Biochemist: Two sequences to begin with. The target is a CHC2-type zinc finger domain protein from a Planctomycetota bacterium, possibly one domain of a longer chain.
Target: MPGVDFDLLRSEITMQQVLDEIGFRATHRDGDQLRGPCQVHGSTSPHSRACSVNLREGRYYCHKCKSHGNQLELYAAVKNTTVYQAAVDLCHALGRDVPWITRW
The binder is a 67-residue helical miniprotein.
Starting binder: SSRLVMALIQAIMKYGPKKAFEALEELKKQGFKDIEALKAAYKLAKNNGMDGIAESIKDFIESIRSQ

Here is the predicted structure of the unmutated complex.
């Protein structure tokens, strides 16, 4: 199975694009810092601020379930897939080519 | 104890970061302390694009060393 260039994808797909794809609804915003319901464990309140997202750094952290990482990890965690499958799916959702790594 | 770290490795390789965080929390709950196994899991997490899991494994290793 061919590899995926995760470093390239992290540099070209923004956290904001991932948030749009998963339907994240910020309940609080301070500059680049967002808070809202966590879609990884499934916050029960639409007013939840359990999930912190930093748009500039491309990082998330849920204060309840402790899931955290980069935007590819967020998509994978929300969709309950591997990062590999999330990268492929996210590329398709955004209408871009998957950056396959050719083995030599 | 190798069964516990294999669950984390399987989650990293086959299931993804949601299951990997769950497996890591179980390792912490059970008092797992094999640093060399955790270093191997760290490398696998980095190779699979899981910076968050790798960071959590690194923090766990540091917590074991500070005991």
């Amino acid at each position: 199975m061919p590899g995926v260039d995760f470093d390239l994808l992290r540099s070209e797909i923004t956290m904001q694009q991932v948030l749009d794809e998963i339907g994240f609804r910020a309940t609080h915003r301070d500059g680049d810092q967002l808070r809202g319901p966590c879609q990884v464990h499934g916050s029960t309140s639409p007013h939840s601020r359990a999930c912190s997202v930093n748009l500039r750094e491309g990082r998330y952290y849920c204060h309840k379930c402790k899931s955290h990482g980069n935007q590819l990890e967020l998509y994978a965690a929300v969709k309950n897939t591997t990062v590999y499958q999330a990268a492929v799916d996210l590329c398709h959702a955004l209408g871009r080519d998957v950056p396959w790594i050719t083995r030599w | 104890s190798s069964r516990l770290v294999m669950a984390l490795i399987q989650a990293i390789m086959k299931y993804g970061p949601k299951k990997a965080f769950e497996a890591l929390e179980e390792l912490k709950k059970q008092g797992f302390k094999d640093i060399e196994a955790l270093k191997a899991a760290y490398k696998l997490a980095k190779n699979n694009g899981m910076d968050g899991i790798a960071e959590s494994i690194k923090d766990f290793i540091e917590s074991i060393r500070s005991q």
Where do they meet?

Structural biologist: On the target, the site combines a helix carrying Glu73, Ala76 and Ala77, a neighbouring strand with Ser67, His68 and Asn70, and Arg59, Val40 and Val83 around them. The binder brings two regions. From helix 2, Pro17 and Lys18 lie over the alanines and Phe21 lies against Ser67 and His68. From the start of helix 4 and the loop before it, Met50 covers Val83, Asp51 and Gly52 bond with the strand and with Glu73, Glu55 pairs with Arg59, and Ser56 bonds with His68. All of this comes from modelled structures, so every effect on binding we discuss is a prediction, not a measurement.

Biochemist: Take Phe21 to Gln first. The binder's Phe21, on helix 2, rests against the target's Ser67 and His68. Would that swap be a step backward?

Structural biologist: No, more like standing still: predicted binding is about the same, and the starting design remains the current lead. Gln21 makes only slight contact with His68 and none with Ser67. Since a polar chain does about as well here as an aromatic ring, the ring probably contributes little.

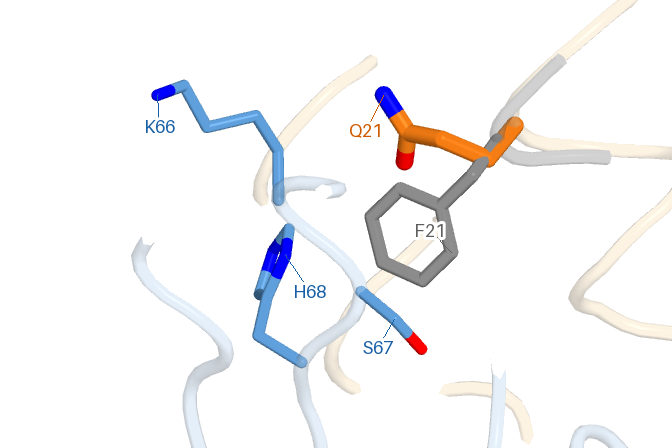
Phe21 to Gln in close-up, with the old side chain in gray, the new one in orange, and the target's Lys66, Ser67 and His68 in blue. Throughout, dashed lines are the polar contacts of just the one model drawn; the description keeps to bonds found in a majority of the models.

Biochemist: Now Gly52 to Ser, at the start of helix 4. Gly52 uses its backbone to hydrogen-bond with the target's His68 and Glu73. Is the variant an upgrade or a downgrade?

Structural biologist: A downgrade, by prediction, so the lead is unchanged. Ser52 keeps the backbone bond to Glu73, adds another hydrogen bond to that residue and leans on His68, but the backbone bond to His68 is gone. Across the interface, Pro17 and Lys18 lose their packing on Ala77, and Phe21 loses Ser67. My inference is that even a small side chain takes up room that glycine leaves free.

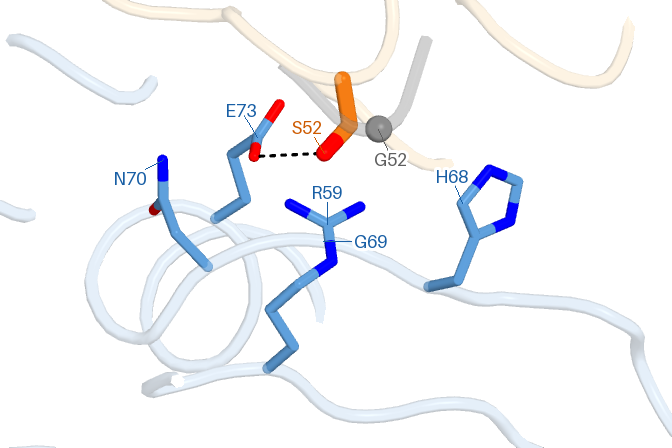
Gly52 to Ser in close-up, with the target's Arg59, His68, Gly69, Asn70 and Glu73.

Biochemist: Next door in the loop, Met50 to His. Met50 sits against the target's Val83. If the binder carried this swap, would its binding get stronger?

Structural biologist: No, it is predicted to weaken, and by a large margin. The lead stands. The model doesn't settle on a trustworthy arrangement for this variant, so there are no new contacts to read. A plausible reason is that histidine, more polar than methionine, is a poorer partner for the greasy Val83.

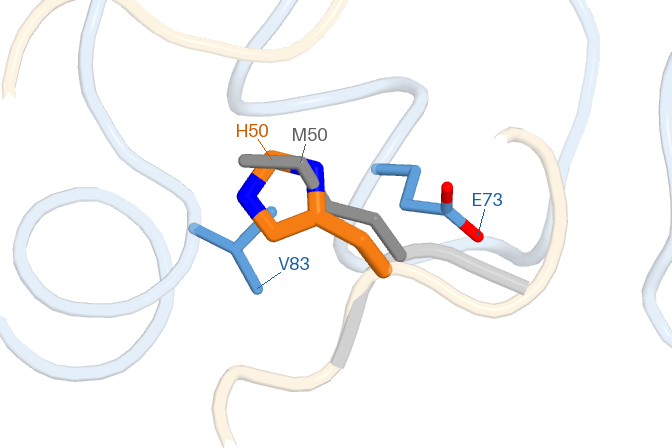
Met50 to His in close-up, with the target's Glu73 and Val83.

Biochemist: Then Lys14 to Arg, on helix 1. Lys14 only grazes the target's Thr82. Would the variant be a stronger or a weaker candidate?

Structural biologist: Neither; the two look equivalent in the predictions, and the lead stays put. Arg14 grazes Thr82 just as lightly. One positive charge replaces another at the rim, so little change is unsurprising.

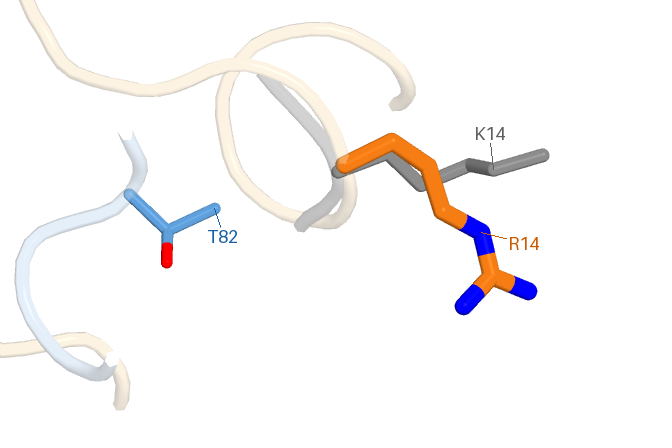
Lys14 to Arg in close-up, with the target's Thr82.

Biochemist: Lys18 to Asn, back on helix 2. The lysine side chain hydrogen-bonds to the backbone of the target's Val40 and packs on Val40 and Ala77. Good or bad for binding?

Structural biologist: Good, and the predicted gain is large. This variant becomes the current lead, so Asn18 is carried forward. Its side chain bonds to the backbone of Ala77 and also to Asn80, while still packing on Ala77. Val40 is given up. Elsewhere, the backbone of the binder's Gly49 now bonds to Asn70, though Pro17 loses Glu73 and Val83, and Phe21 loses Ser67. Asparagine is short, uncharged and good at hydrogen bonding, which probably suits this polar spot beside Ala77 better than a long charged chain.

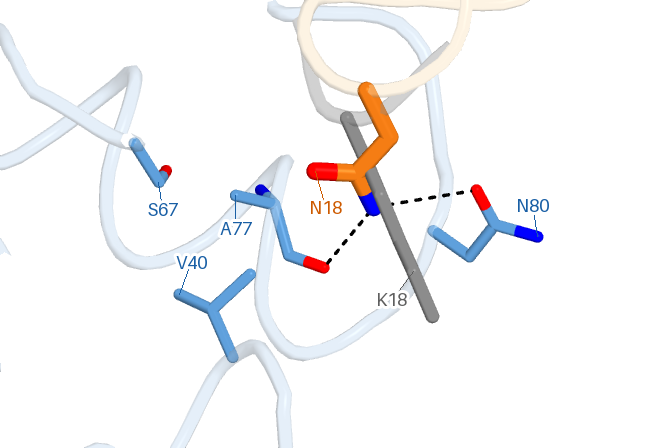
Lys18 to Asn in close-up, with the target's Val40, Ser67, Ala77 and Asn80.

Biochemist: With Asn18 in place, try Gly52 to Lys. The glycine's backbone still bonds to His68 and Glu73. Does this variant bind less well than the current lead?

Structural biologist: Yes, much less well, as predicted, and the Asn18 design stays in the lead. The model offers no dependable placement, so the contacts can't be compared. Lysine is far larger than glycine, and bulk where the two chains run close is the likely problem.

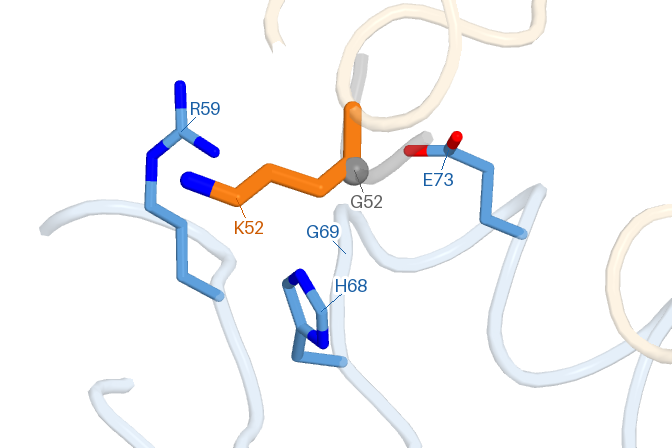
Gly52 to Lys in close-up, with the target's Arg59, His68, Gly69 and Glu73.

Biochemist: Another glycine: Gly16 to Ser, in the loop between helices 1 and 2. Gly16 makes only faint contact with the target's Thr81 and Thr82. Would this be a step backward?

Structural biologist: Yes, predicted binding worsens sharply, and the lead is kept. Again no reliable pose emerges. Such faint contacts can't account for so large a drop. Perhaps the loop needs glycine's freedom to adopt shapes that other residues avoid, but that is a guess about the binder's own fold.

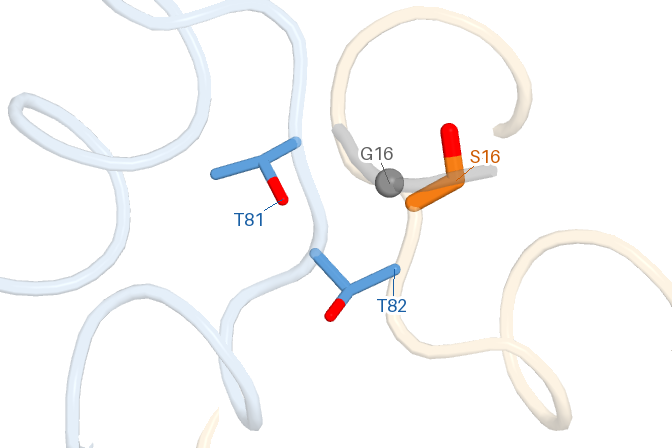
Gly16 to Ser in close-up, with the target's Thr81 and Thr82.

Biochemist: Ser56 to Met, further along helix 4. Ser56 hydrogen-bonds with the target's His68. Upgrade or downgrade?

Structural biologist: A downgrade in the predictions, so Ser56 stays in the lead. Met56 packs on His68 but can't replace the hydrogen bond. Around it, Phe21 shifts from His68 to Lys66, and Gly52 loses its backbone bond to His68, while the backbone of Ile53 gains one to Glu73. The likely cost is trading a small polar group for a bulky greasy one beside a histidine that several binder residues share.

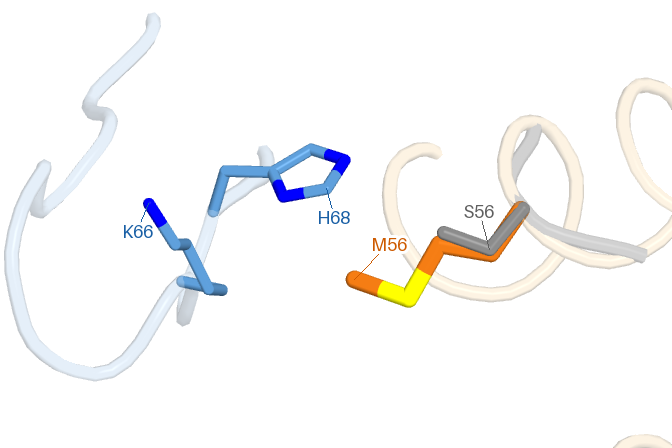
Ser56 to Met in close-up, with the target's Lys66 and His68.

Biochemist: Ile53 to Met, also on helix 4. Ile53 just brushes the target's Glu73. Would this swap make binding stronger?

Structural biologist: Yes, it is predicted to get stronger, by a plain margin rather than a huge one. The lead now carries both Asn18 and Met53. The backbone of residue 53 bonds to Glu73, and the acidic Asp51 no longer sits close to that like-charged residue. Less repulsion may help. The new bond alone is weak evidence, because the Ser56 to Met variant gained the same one and still fell behind.

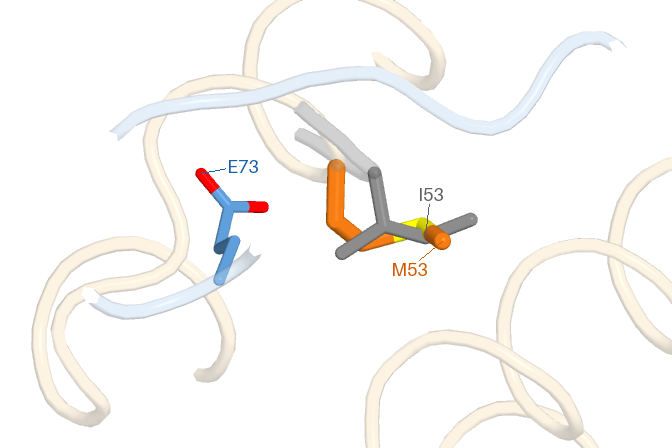
Ile53 to Met in close-up, with the target's Glu73.

Biochemist: On that new lead, Met50 to Arg. Met50 now packs on both Glu73 and Val83 of the target. Would the variant be a stronger or a weaker candidate?

Structural biologist: Weaker, it seems, and by a wide predicted margin. The lead holds. Arg50 still packs on Val83 but drops Glu73, even though their charges are opposite. Putting a charged group in a largely greasy contact is the probable cost.

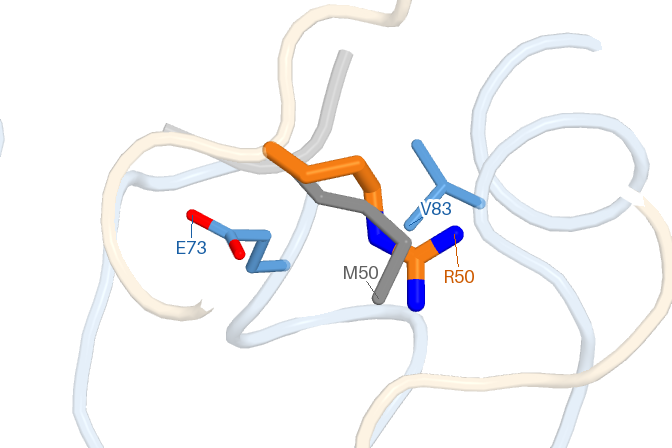
Met50 to Arg in close-up, with the target's Glu73 and Val83.

Biochemist: Gly16 to His, in the loop where serine was tried. The glycine has the same faint touch on Thr81 and Thr82. Good or bad for binding?

Structural biologist: Bad, with a large predicted loss, so Gly16 remains in the lead. As with serine, the model gives no firm pose. Two quite different side chains now fail at this position, which fits the idea that the loop needs glycine itself.

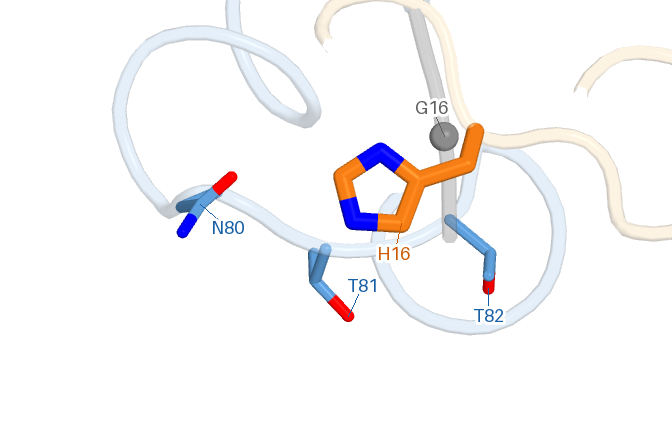
Gly16 to His in close-up, with the target's Asn80, Thr81 and Thr82.

Biochemist: Back to helix 2 with Phe21 to Trp. In the current lead, Phe21 packs on the target's His68. Does the variant bind less well?

Structural biologist: Yes, less well by prediction, and the lead keeps its phenylalanine. Trp21 packs on the same histidine, so the contacts don't reveal the fault. Tryptophan's extra size is the obvious suspect.

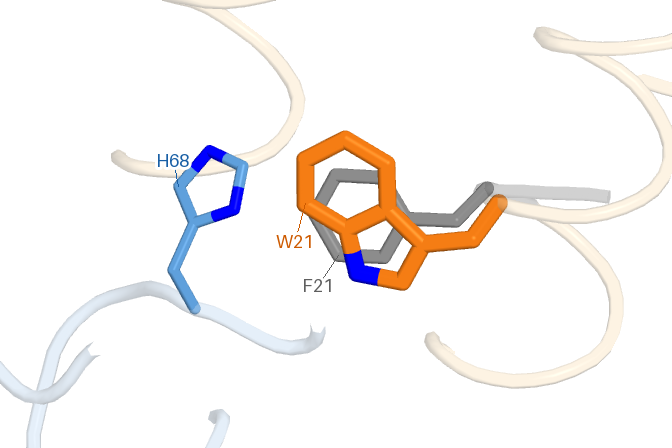
Phe21 to Trp in close-up, with the target's His68.

Biochemist: The same position again, Phe21 to His, with the same packing on His68 at stake. Would it be a step backward?

Structural biologist: No, it is closer to standing still, with predicted binding about the same. The lead doesn't change. His21 also packs on His68. A smaller, more polar ring seems to serve as well as phenylalanine, in line with the earlier glutamine result.

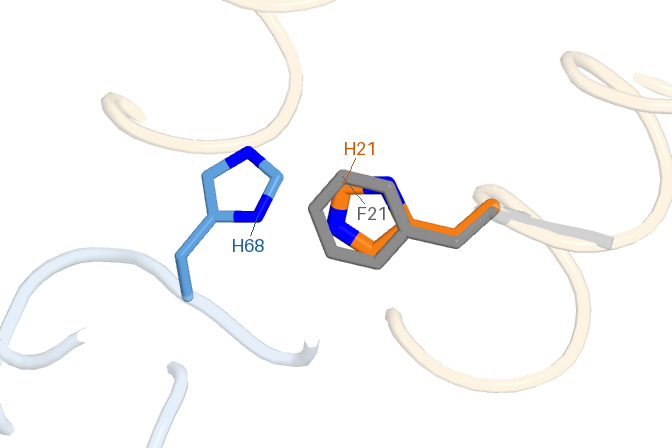
Phe21 to His in close-up, with the target's His68.

Biochemist: Asp51 to Gln, at the start of helix 4. In the lead, Asp51 forms a salt bridge with the target's Arg10 and a hydrogen bond with Asn70, and its backbone bonds to Glu73. Upgrade or downgrade?

Structural biologist: A downgrade, and a large one in the predictions, so Asp51 stays. Gln51 keeps only the backbone bond to Glu73. The links to Arg10 and Asn70 disappear, as do Gly49's backbone bond to Asn70 and Met50's packing on Glu73. Glutamine has no charge to offer Arg10, which probably explains part of the loss.

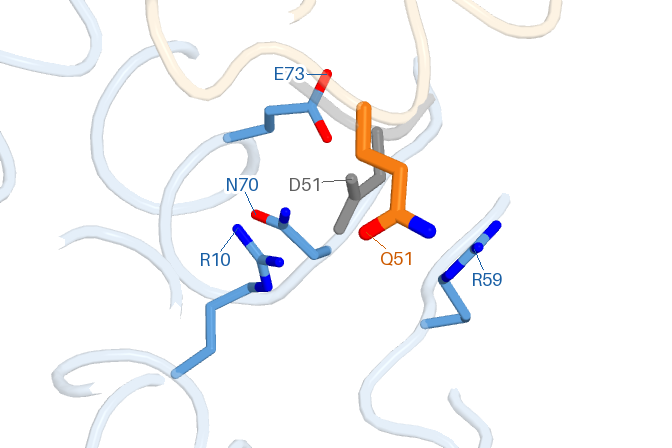
Asp51 to Gln in close-up, with the target's Arg10, Arg59, Asn70 and Glu73.

Biochemist: Another acid on helix 4: Glu55 to Ala. Glu55 forms a salt bridge with the target's Arg59. If the binder carried this swap, would binding get stronger?

Structural biologist: No, it is predicted to stay about the same, and the lead is retained. Ala55 has no steady contact with the target, so the salt bridge is lost at no visible cost. Perhaps it is exposed to water, where such pairs often add little.

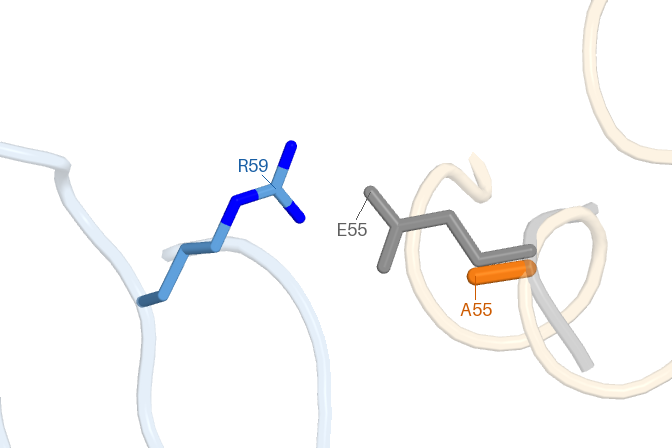
Glu55 to Ala in close-up, with the target's Arg59.

Biochemist: Tyr15 to Arg, at the end of helix 1. Tyr15 lightly touches the target's Asn80, Thr81 and Thr82. Stronger or weaker candidate?

Structural biologist: Neither; the predictions rate them as equivalent, and the lead is unchanged. Arg15 touches the same three residues just as lightly. With so little contact either way, the side chain's identity seems to matter little.

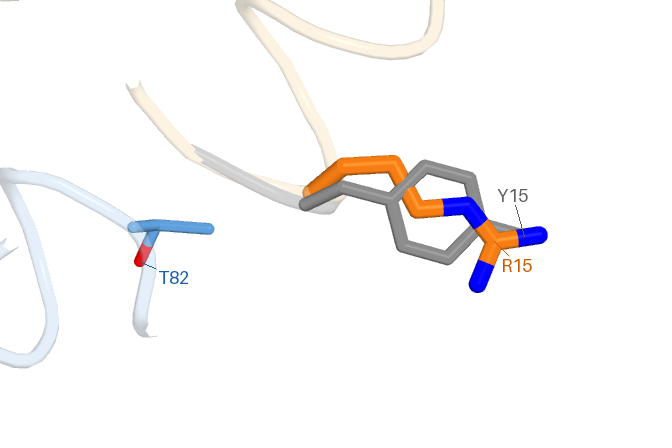
Tyr15 to Arg in close-up, with the target's Thr82.

Biochemist: Met50 to Glu, then. Again the methionine's packing on Glu73 and Val83 is in play. Good or bad for binding?

Structural biologist: Bad, and the predicted drop is large. Met50 stays in the lead. Glu50 still packs on Val83 but loses Glu73. A negative charge is a poor match for greasy Val83, and it would also be repelled by Glu73.

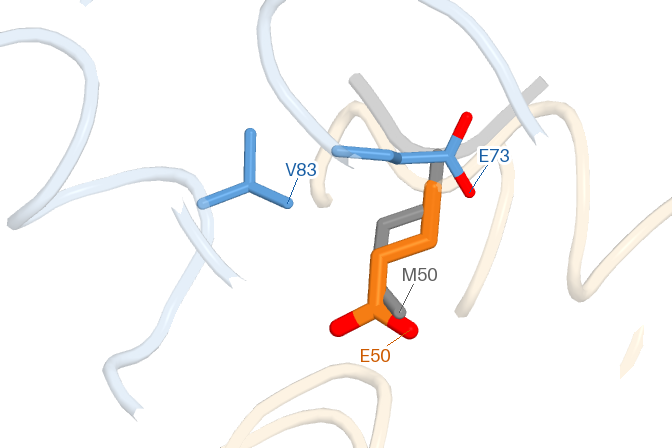
Met50 to Glu in close-up, with the target's Glu73 and Val83.

Biochemist: And Met50 to Ile, which keeps the position greasy. The old contacts are the same, Glu73 and Val83. Does this variant bind less well than the current lead?

Structural biologist: Yes, far less well in the predictions, so the lead still has Met50. Ile50 packs on both Glu73 and Val83, as methionine does, so the contacts don't explain the result. Isoleucine is branched and stiffer, and that difference in shape may matter.

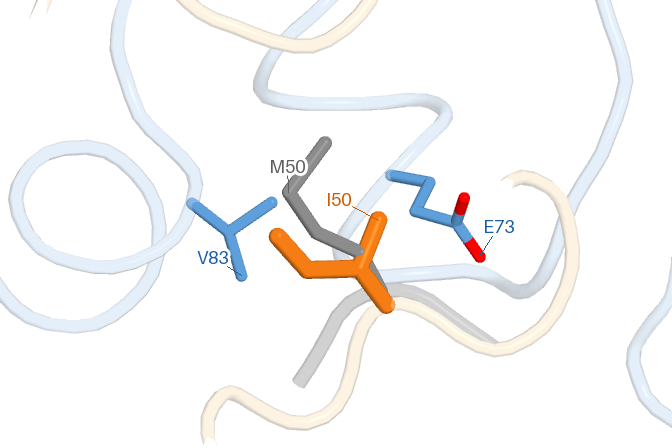
Met50 to Ile in close-up, with the target's Glu73 and Val83.

Biochemist: Which design stands at the end, and how does it compare with the start?

Structural biologist: The one with two swaps, Lys18 to Asn and Ile53 to Met. It is predicted to bind far better than the starting design, and its modelled interface is a confident one.
Final binder: SSRLVMALIQAIMKYGPNKAFEALEELKKQGFKDIEALKAAYKLAKNNGMDGMAESIKDFIESIRSQ

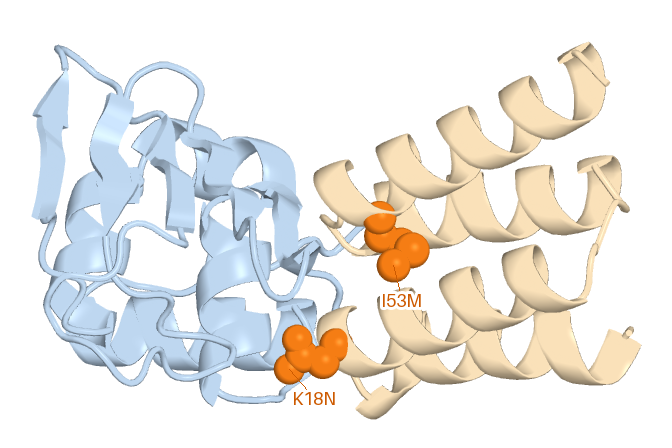
The whole final complex, with the target in pale blue, the binder in pale orange, and the side chains that differ from the start shown as orange spheres.

Biochemist: So what does this target want from a binder?

Structural biologist: The predictions favor a few demanding positions. Beside the target's Ala77 and Asn80, they favor a short, uncharged side chain that can hydrogen-bond, as Asn18 does, over a long charged one. Against Val83 and Glu73, they favor methionine at position 50. Histidine, arginine, glutamate and isoleucine all fall far behind there, so being greasy isn't enough. Facing Arg10 and Asn70, they favor an acid at position 51, though only glutamine was tested against it.

Biochemist: And the places where less is more?

Structural biologist: Keep glycine at 52, where the backbone meets Glu73 and where serine costs something and lysine far more. Keep it at 16 too, probably for the loop's sake rather than for contact. Near His68, a small polar serine at 56 is favored over methionine. Position 53 prefers methionine to isoleucine, for reasons the contacts only hint at.

Biochemist: Where is there freedom?

Structural biologist: At 21, phenylalanine, glutamine and histidine come out alike, but the bulkier tryptophan does not, so avoid extra size. Glu55 can become alanine despite its salt bridge with Arg59, and the rim positions 14 and 15 each accept arginine. The broad lesson is that a visible contact isn't always a valuable one. What the predictions advise avoiding is bulk at the glycines, charge against Val83, and the loss of the acid facing Arg10.